# Editing an antibody Fv against an SCP2 domain-containing protein

Target, an SCP2 domain-containing protein: MPPTIKELMTEVIKTAFVPEKAAGVDTVVQFKFTGSQASDWFVVIKDQTCECTEGLHASPRMTMTADSDDYIKIATGEMDATMAFMKGKVKVAGDMGVALSMGKYFKFGKES

Starting binder, with VH and VL each numbered sequentially: VH: EVQLVESGGGLVQPGGSLRLSCAASGFTLSDKQMSWVRQAPGKGLEWVSVILFDGSTRYADSVKGRFTISRHNSKNTLYLQMNSLRAEDTAVYYCARLDGGLDVWGQGTTVTVSS VL: DIVMTQSPSFLSASVGDRVTITCRASQGKDSYYAWYQQKPGKAPKLLIYATKYLQSGVPSRFSGSGSGTEFTLTISSLQPEDFATYYCQQQNLYLRATFGQGTKLEIK

Here is the predicted structure of the unmutated complex.
């Protein structure tokens, strides 16, 4: 069973977070999901912790917009993230450096 | 049918300026990331510039500070403003849509920089 | 910027041959690649994007592969209409792009 967006943002993201890679990081990333599980979530990364809250943050450093079904496919490895970005299935606004760094802060699927 | 049509090329003296236009039809230009790519006579392709979904821009080092990519959403048109032109800027200039890769190209417009 | 080197620069082959064109990049981390075909007097045409994905409408005899700093375009059975110049392009998340110098393919 693929996870729901709520499960991804409330459970999986905390388990996936890699505190050792986030030293000195103080940032806010806004997620805007569209489609069948449309919702907004923001992640605060600070003091080597992450907290994810449903809603809109007033001043996010970067905003990532995607269809919820597409994002679930990316998170489960069904869809290649690079292909998704190149096709515009994941849209990034704001600090692109933060977007590139998100892969360092989170390890989804502990397969090597 | 998806199309891109460039215009505005011509002969210009070194140090001069030129504005290229790229009219898009069959899609909404602001829904896609857009690029300029050029090709000097007898040479290969050289990426020039891109405008991203959020309106931010990127440039090749060879044109940074001299060229400006922009778009006018209600006219569905992409622009390249070229200032301080040099002989090495002589090329056919293509606009191209980014969807996976550069999936739609215009026919190109020729810029010649010569004394 | 990333330097892209294609090999061979020039290739002559017969209809029906399997043809491979190689592209090497000076840096490969977090990179993906596109391949383009260009015929004389025409704009380039996208063949492959994100290293291995075939663009819609492109014949299945074209394929892409590779990893790290070495990437290939393969034409499994060369057709007369495949005579052209081929370019590789490195794509990154900032969509800054570098093209290889090109490979001119002649059909015997």
């Amino acid at each position: 069973m693929p996870p729901t967006i709520k499960e991804l943002m409330t459970e999986v993201i905390k388990t996936a977070f890699v505190p050792e890679k986030a030293a000195g990081v103080d940032t806010v990333v806004q997620f805007k999901f569209t489609g069948s599980q449309a919702s907004d979530w923001f992640v605060v990364i600070k003091d080597q912790t992450c907290e994810c809250t449903e809603g809109l943050h007033a001043s996010p450093r970067m905003t990532m917009t995607a269809d919820s079904d597409d994002y679930i496919k990316i998170a489960t490895g069904e869809m290649d993230a690079t292909m998704a970005f190149m096709k515009g299935k994941v849209k990034v606004a704001g600090d692109m450096g933060v977007a590139l760094s998100m892969g360092k802060y989170f390890k989804f699927g502990k397969e090597s | 049918e998806v199309q891109l049509v460039e215009s505005g090329g011509g002969l210009v003296q070194p140090g001069g300026s030129l504005r290229l236009s790229c009219a898009a039809s069959g899609f909404t230009l602001s829904d896609k990331q857009m690029s300029w790519v050029r090709q000097a006579p007898g040479k290969g392709l050289e990426w020039v510039s891109v405008i991203l979904f959020d309106g931010s821009t990127r440039y090749a080092d060879s044109v940074k500070g001299r060229f400006t990519i922009s778009r006018h959403n209600s006219k569905n048109t992409l622009y390249l403003q070229m200032n301080s032109l040099r002989a090495e800027d002589t090329a056919v200039y293509y606009c191209a849509r980014l969807d996976g890769g550069l999936d739609v190209w215009g026919q190109g417009t020729t810029v010649t920089v010569s004394s | 910027d990333i330097v892209m080197t294609q090999s061979p620069s020039f290739l002559s082959a017969s209809v029906g041959d399997r043809v491979t064109i190689t592209c090497r990049a000076s840096q490969g981390k977090d990179s993906y690649y596109a391949w383009y075909q260009q015929k004389p007097g025409k704009a380039p045409k996208l063949l492959i994007y994100a290293t291995k994905y075939l663009q819609s409408g492109v014949p299945s005899r074209f394929s892409g592969s590779g990893s790290g700093t070495e990437f290939t375009l393969t034409i499994s059975s060369l057709q007369p209409e495949d005579f052209a110049t081929y370019y590789c392009q490195q794509q990154n998340l900032y969509l800054r792009a570098t093209f290889g110098q090109g490979t001119k393919l002649e059909i015997k």

All structures and binding effects described here are computed predictions, not experimental measurements.

## VL Tyr49→Phe

What's the verdict on VL Tyr49→Phe?

Result: Neutral. Predicted binding is about the same, and the starting design remains the running best. Either ring at this framework position rests against target Lys87, so the tyrosine hydroxyl appears dispensable.

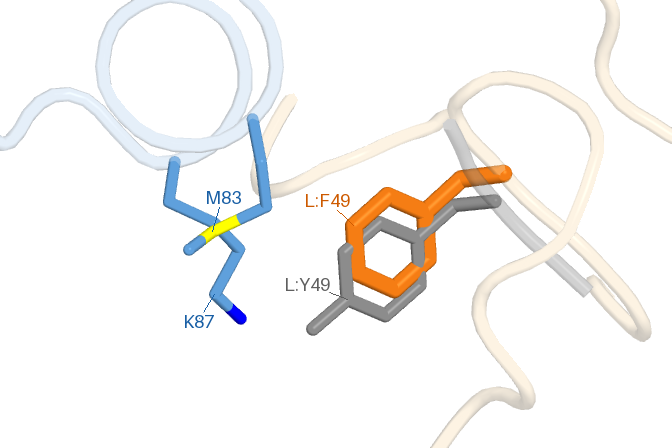
VL Tyr49→Phe, with the old side chain gray, the new one orange, and target Met83 and Lys87 blue. In every panel, a dashed line is a polar contact in that particular model; the text counts only contacts that most of the models share.

## VH Asp99→Ala

Is VH Asp99→Ala harmful or helpful to the complex?

Result: Harmful, with far weaker predicted binding. In CDR-H3, Asp99 lies against target Lys87 and forms a salt bridge with it. The alanine variant cannot be placed reliably on the target, probably because a methyl group cannot replace that charge pairing.

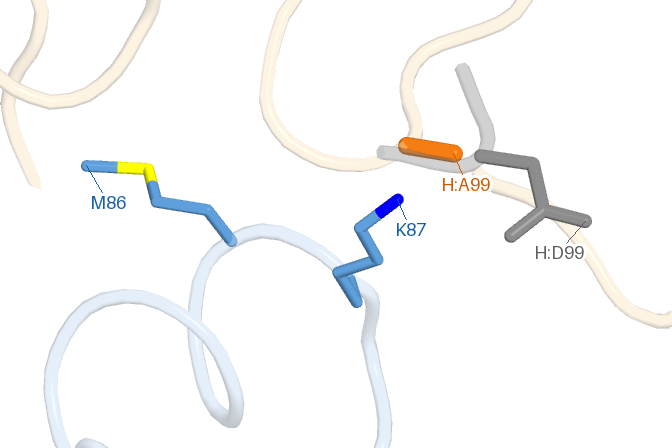
VH Asp99→Ala with target Met86 and Lys87.

## VL Tyr32→His and VL Gln91→Trp

Which label fits VL Tyr32→His with VL Gln91→Trp: beneficial, detrimental or neutral?

Result: Beneficial. Predicted binding improves, and both edits enter the running best. VL His32 keeps the tyrosine's contacts with target Thr82 and Met86, while VL Trp91 meets Met86 as glutamine does. A broad indole ring may suit methionine better than a polar amide, but neither edit can be credited alone.

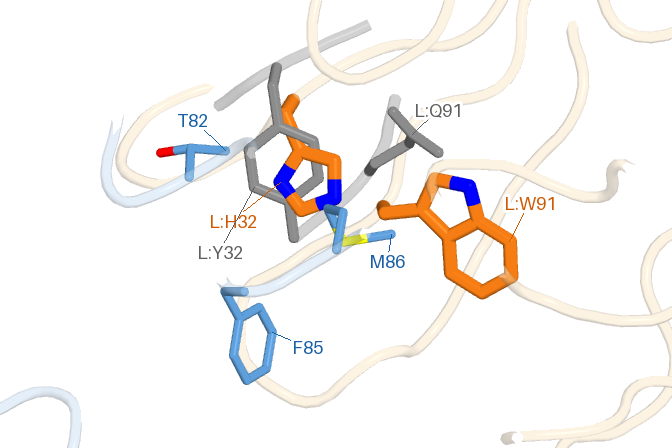
VL Tyr32→His and Gln91→Trp with target Thr82, Phe85 and Met86.

## VH Asp54→Glu and VL Tyr49→Arg

Following VH Asp54→Glu and VL Tyr49→Arg, how does the binder compare with the running best?

Result: It is predicted to bind far worse. VH Asp54 normally touches target Ala93 and hydrogen-bonds to the Gly94 backbone, while VL Tyr49 meets target Lys87. The variant has no dependable modelled placement. Glutamate may overreach the backbone site, and arginine may repel the lysine.

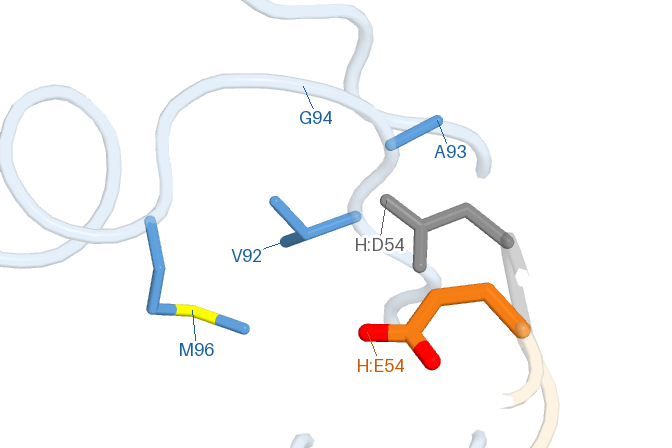
VH Asp54→Glu with target Val92, Ala93, Gly94 and Met96.

## VH Asp54→Asn

True or false: the VH Asp54→Asn variant binds less tightly than the running best?

Result: True, and the predicted loss is large. Asparagine loses the backbone hydrogen bond and only grazes target Val92, Ala93 and Gly94. Elsewhere, VL His32 gains a hydrogen bond to target Thr82 but leaves Met86. Since the two side chains are similar in size, the site probably needs the stronger hydrogen-bond acceptor that a carboxylate provides.

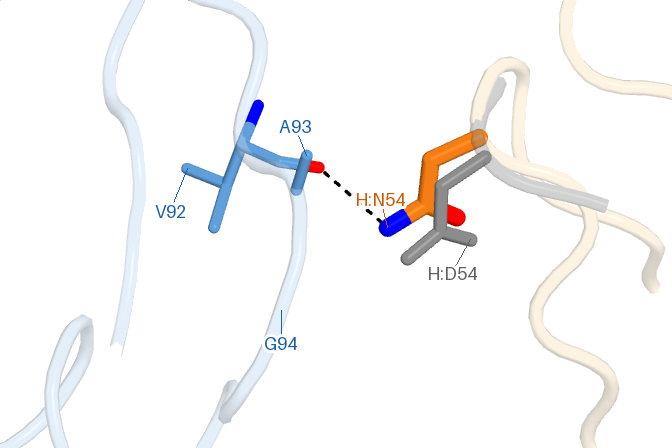
VH Asp54→Asn with target Val92, Ala93 and Gly94.

## VH Asp99→Asn and VL Tyr53→Leu

What's the verdict on VH Asp99→Asn with VL Tyr53→Leu?

Result: Unfavorable, with much weaker modelled binding. VH Asn99 loses the salt bridge and merely brushes target Met86 and Lys87. VL Leu53 gives up the tyrosine's contact with target Met83, and VL Tyr94 leaves target Gly97. New contacts, including a salt bridge from VH Asp31 to target Lys91, do not compensate. The missing charge is a likely cause, given the earlier alanine variant.

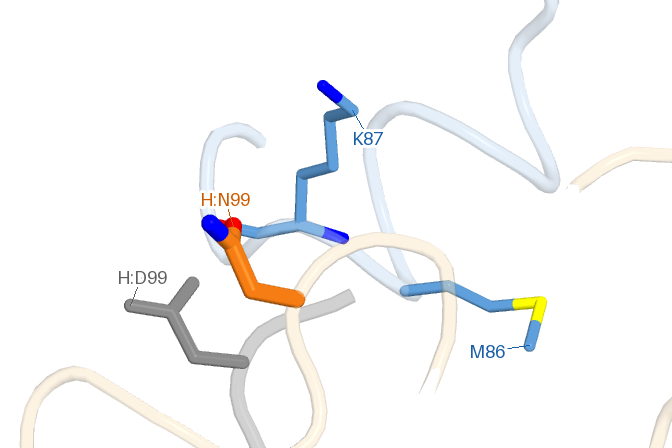
VH Asp99→Asn with target Met86 and Lys87.

## VH Gly100→Glu

Does VH Gly100→Glu help or harm the complex?

Result: It does severe harm in the prediction. The backbone of VH Gly100 hydrogen-bonds to that of target Met86, whereas the glutamate variant yields no trustworthy arrangement. Such a close approach may leave no room for a side chain.

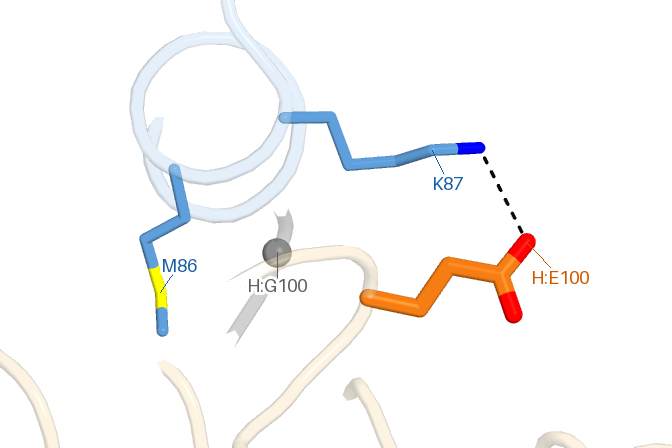
VH Gly100→Glu with target Met86 and Lys87.

## VH Arg58→Thr and VL Asp30→Trp

Is VH Arg58→Thr with VL Asp30→Trp beneficial, detrimental or neutral?

Result: Detrimental, by a wide predicted margin. VH Arg58 only skims target Met96, and threonine makes no lasting contact. VL Asp30 has no stable partner, and tryptophan scarcely reaches target Leu100. VL Tyr94 also loses target Gly97, but these small changes do not readily explain so large a drop.

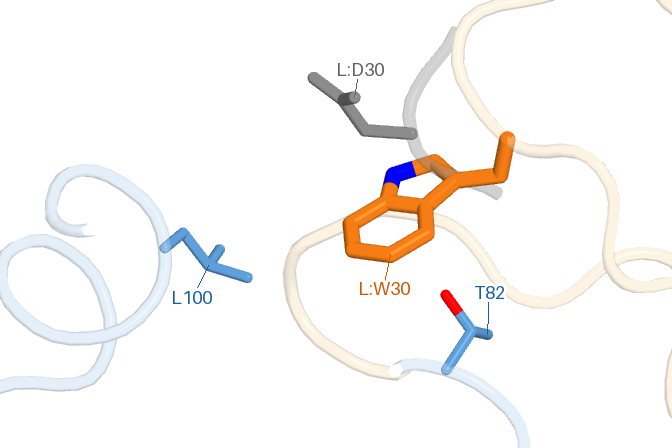
VL Asp30→Trp with target Thr82 and Leu100.

## VH Leu98→Val and VL Tyr94→Arg

After VH Leu98→Val and VL Tyr94→Arg, how does binding compare with the running best?

Result: It is expected to be far weaker. VH Leu98 sits against target Met86, and VL Tyr94 against target Met96 and Gly97, but neither replacement holds a contact. VL Leu95 shifts from target Met86 to Met96. Valine may be too short, and arginine too polar for this greasy surface.

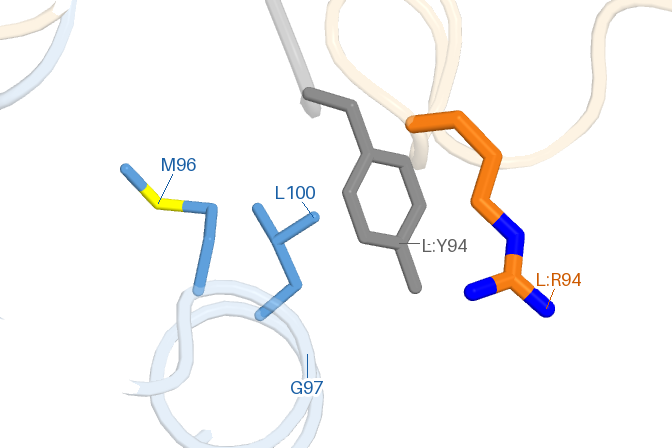
VL Tyr94→Arg with target Met96, Gly97 and Leu100.

## VH Gly100→Tyr

True or false: VH Gly100→Tyr weakens binding relative to the running best?

Result: True; computed binding is much weaker. Glycine's backbone hydrogen bond to target Met86 gives way to a complex that cannot be modelled with confidence. An aromatic residue fails here as an acidic one does, suggesting a limit of space or backbone shape.

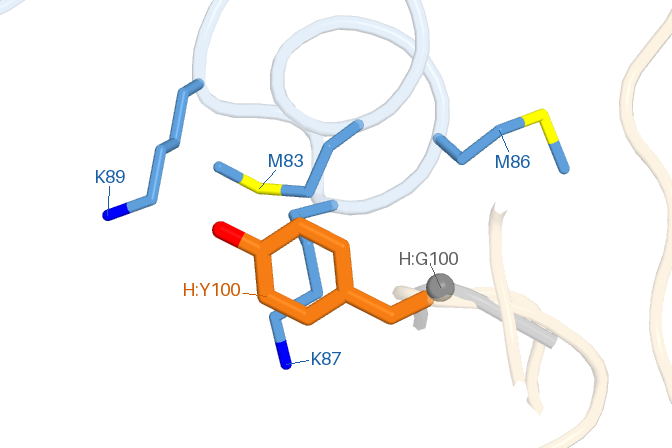
VH Gly100→Tyr, overlaid on the earlier design's pose, with target Met83, Met86, Lys87 and Lys89.

## VH Phe53→Pro and VH Gly100→Lys

What's the verdict on VH Phe53→Pro with VH Gly100→Lys?

Result: Strongly unfavorable for predicted binding. In the running best, VH Phe53 covers target Gly88 and Lys91, and VH Gly100 bonds to target Met86. The variant's placement is uncertain. Lysine plausibly fits no better than the other glycine replacements, while proline removes an aromatic ring and may distort CDR-H2.

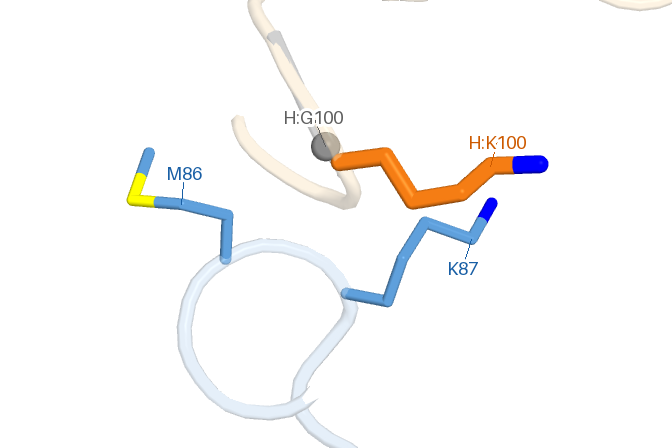
VH Gly100→Lys, overlaid on the earlier design's pose, with target Met86 and Lys87.

## VH Phe53→Ile and VL Tyr94→Leu

Are VH Phe53→Ile and VL Tyr94→Leu together harmful or helpful?

Result: Harmful, with a large predicted loss. VH Ile53 keeps target Lys91 but loses Gly88. VL Leu94 keeps target Met96 but trades Gly97 for Leu100. Flat rings may cover the exposed backbone at these glycines better than branched chains do, though each edit's share is unknown.

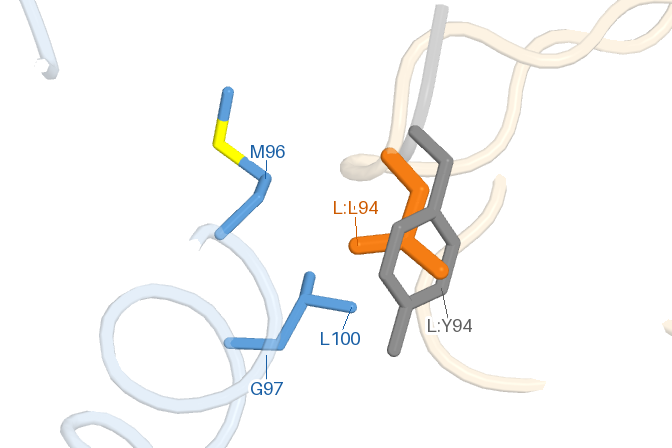
VL Tyr94→Leu with target Met96, Gly97 and Leu100.

## VH Phe53→His

Which describes VH Phe53→His: beneficial, detrimental or neutral?

Result: Detrimental; modelled binding weakens. Like isoleucine, histidine retains target Lys91 and loses Gly88. Its ring is smaller and more polar, so phenylalanine's broad nonpolar face seems to matter.

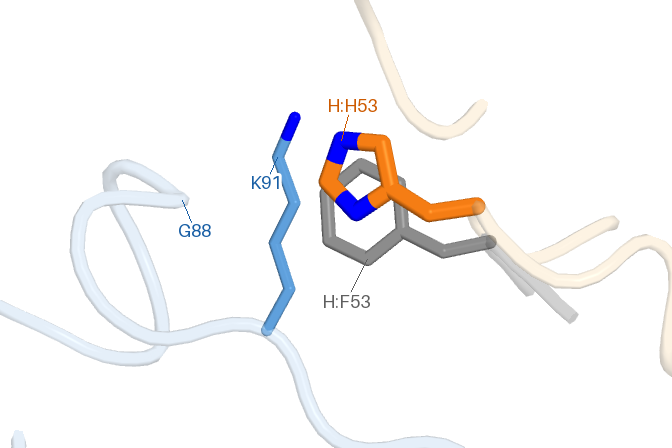
VH Phe53→His with target Gly88 and Lys91.

## VL Leu93→Phe

Following VL Leu93→Phe, how does the binder compare with the running best?

Result: It is predicted to bind better, and the edit joins the running best. Leucine at this CDR-L3 position contacts target Leu100, while phenylalanine reaches Ala99 as well. VL Asp30 also settles against target Leu100. The larger ring probably buries more of this hydrophobic patch of helix.

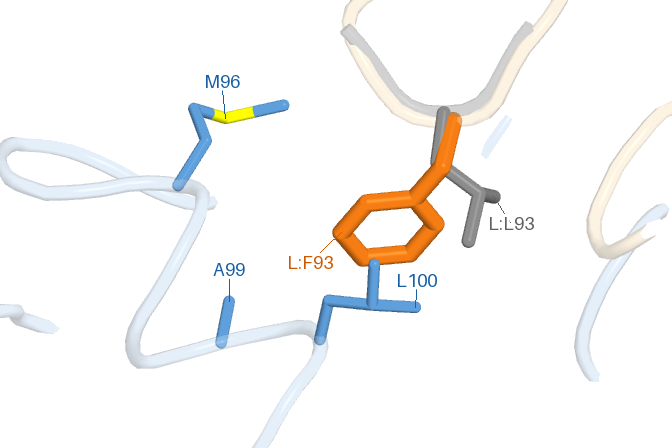
VL Leu93→Phe with target Met96, Ala99 and Leu100.

## VH Asp99→Leu and VL Trp91→Lys

True or false: the variant with VH Asp99→Leu and VL Trp91→Lys binds less tightly than the running best?

Result: True; predicted binding falls sharply, and no reliable complex emerges. Leucine cannot reproduce aspartate's salt bridge to target Lys87, and lysine puts a charge where tryptophan meets target Met86. Either could hurt, although the earlier VH Asp99 variants suggest that losing the bridge is enough.

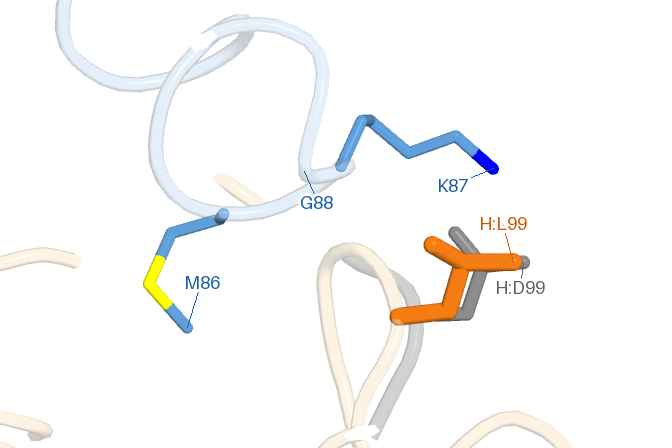
VH Asp99→Leu, overlaid on the earlier design's pose, with target Met86, Lys87 and Gly88.

## VH Leu52→Tyr and VL His32→Tyr

What's the verdict on VH Leu52→Tyr with VL His32→Tyr?

Result: Unfavorable, with far weaker computed binding. VH Leu52 touches target Met96, whereas tyrosine meets Phe85 instead. Nearby, VH Asp54 loses both target Ala93 and its hydrogen bond to Gly94. The restored VL Tyr32 keeps target Thr82 and Met86 and adds Met83, while VL Asp30 leaves target Leu100. The bulkier VH residue may displace CDR-H2, but the VL reversion could also contribute.

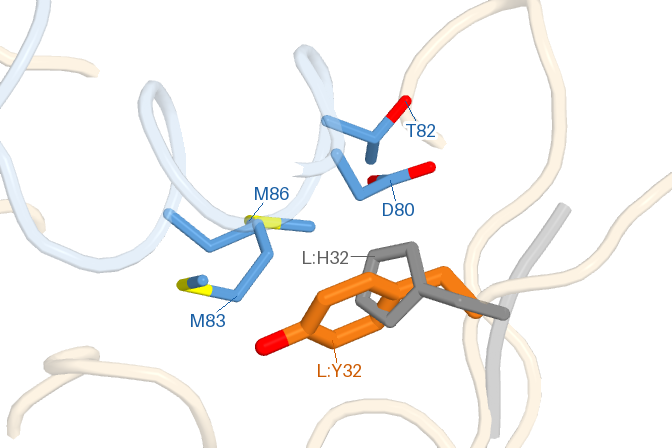
VL His32→Tyr, with the old binder overlaid on the new pose, beside target Asp80, Thr82, Met83 and Met86.

## The final design: VL Tyr32→His, Gln91→Trp and Leu93→Phe

The overall best carries these three VL edits and is predicted to bind far better than the starting design, with a confidently modelled interface.

Final sequence: VH: EVQLVESGGGLVQPGGSLRLSCAASGFTLSDKQMSWVRQAPGKGLEWVSVILFDGSTRYADSVKGRFTISRHNSKNTLYLQMNSLRAEDTAVYYCARLDGGLDVWGQGTTVTVSS VL: DIVMTQSPSFLSASVGDRVTITCRASQGKDSHYAWYQQKPGKAPKLLIYATKYLQSGVPSRFSGSGSGTEFTLTISSLQPEDFATYYCQQWNFYLRATFGQGTKLEIK

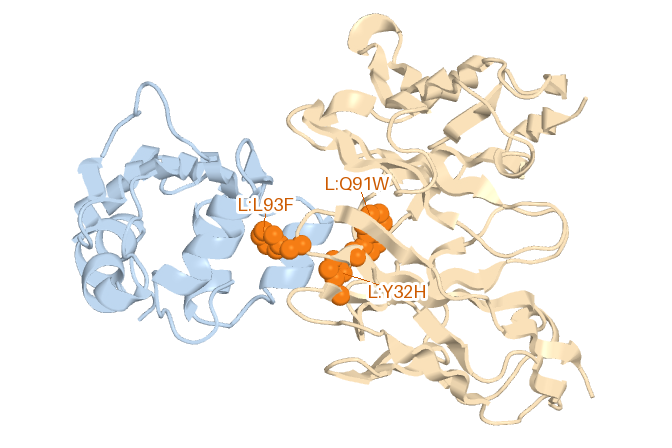
The whole final complex, with the target pale blue, the binder pale orange and the side chains that differ from the start as orange spheres.

## What this target wants

The predictions favor three polar anchors: VH Asp99 paired with target Lys87, the short carboxylate of VH Asp54 at the target Gly94 backbone, and VH Gly100 against the target Met86 backbone.

Around these, they favor broad hydrophobic surfaces. VL Trp91, VL His32 and VH Leu98 surround target Met86, while VH Leu52 and VL Tyr94 meet target Met96. Single edits support phenylalanine at VH 53, over target Gly88 and Lys91, and at VL 93, against target Ala99 and Leu100. VL 49 accepts either tyrosine or phenylalanine.

The predictions argue against neutralizing either anchoring aspartate, adding a side chain at VH 100 or shrinking the ring at VH 53. Less certainly, because the evidence comes from paired edits, they also disfavor extra bulk at VH 52 and positive charges in place of the rings at VL 49, 91 and 94.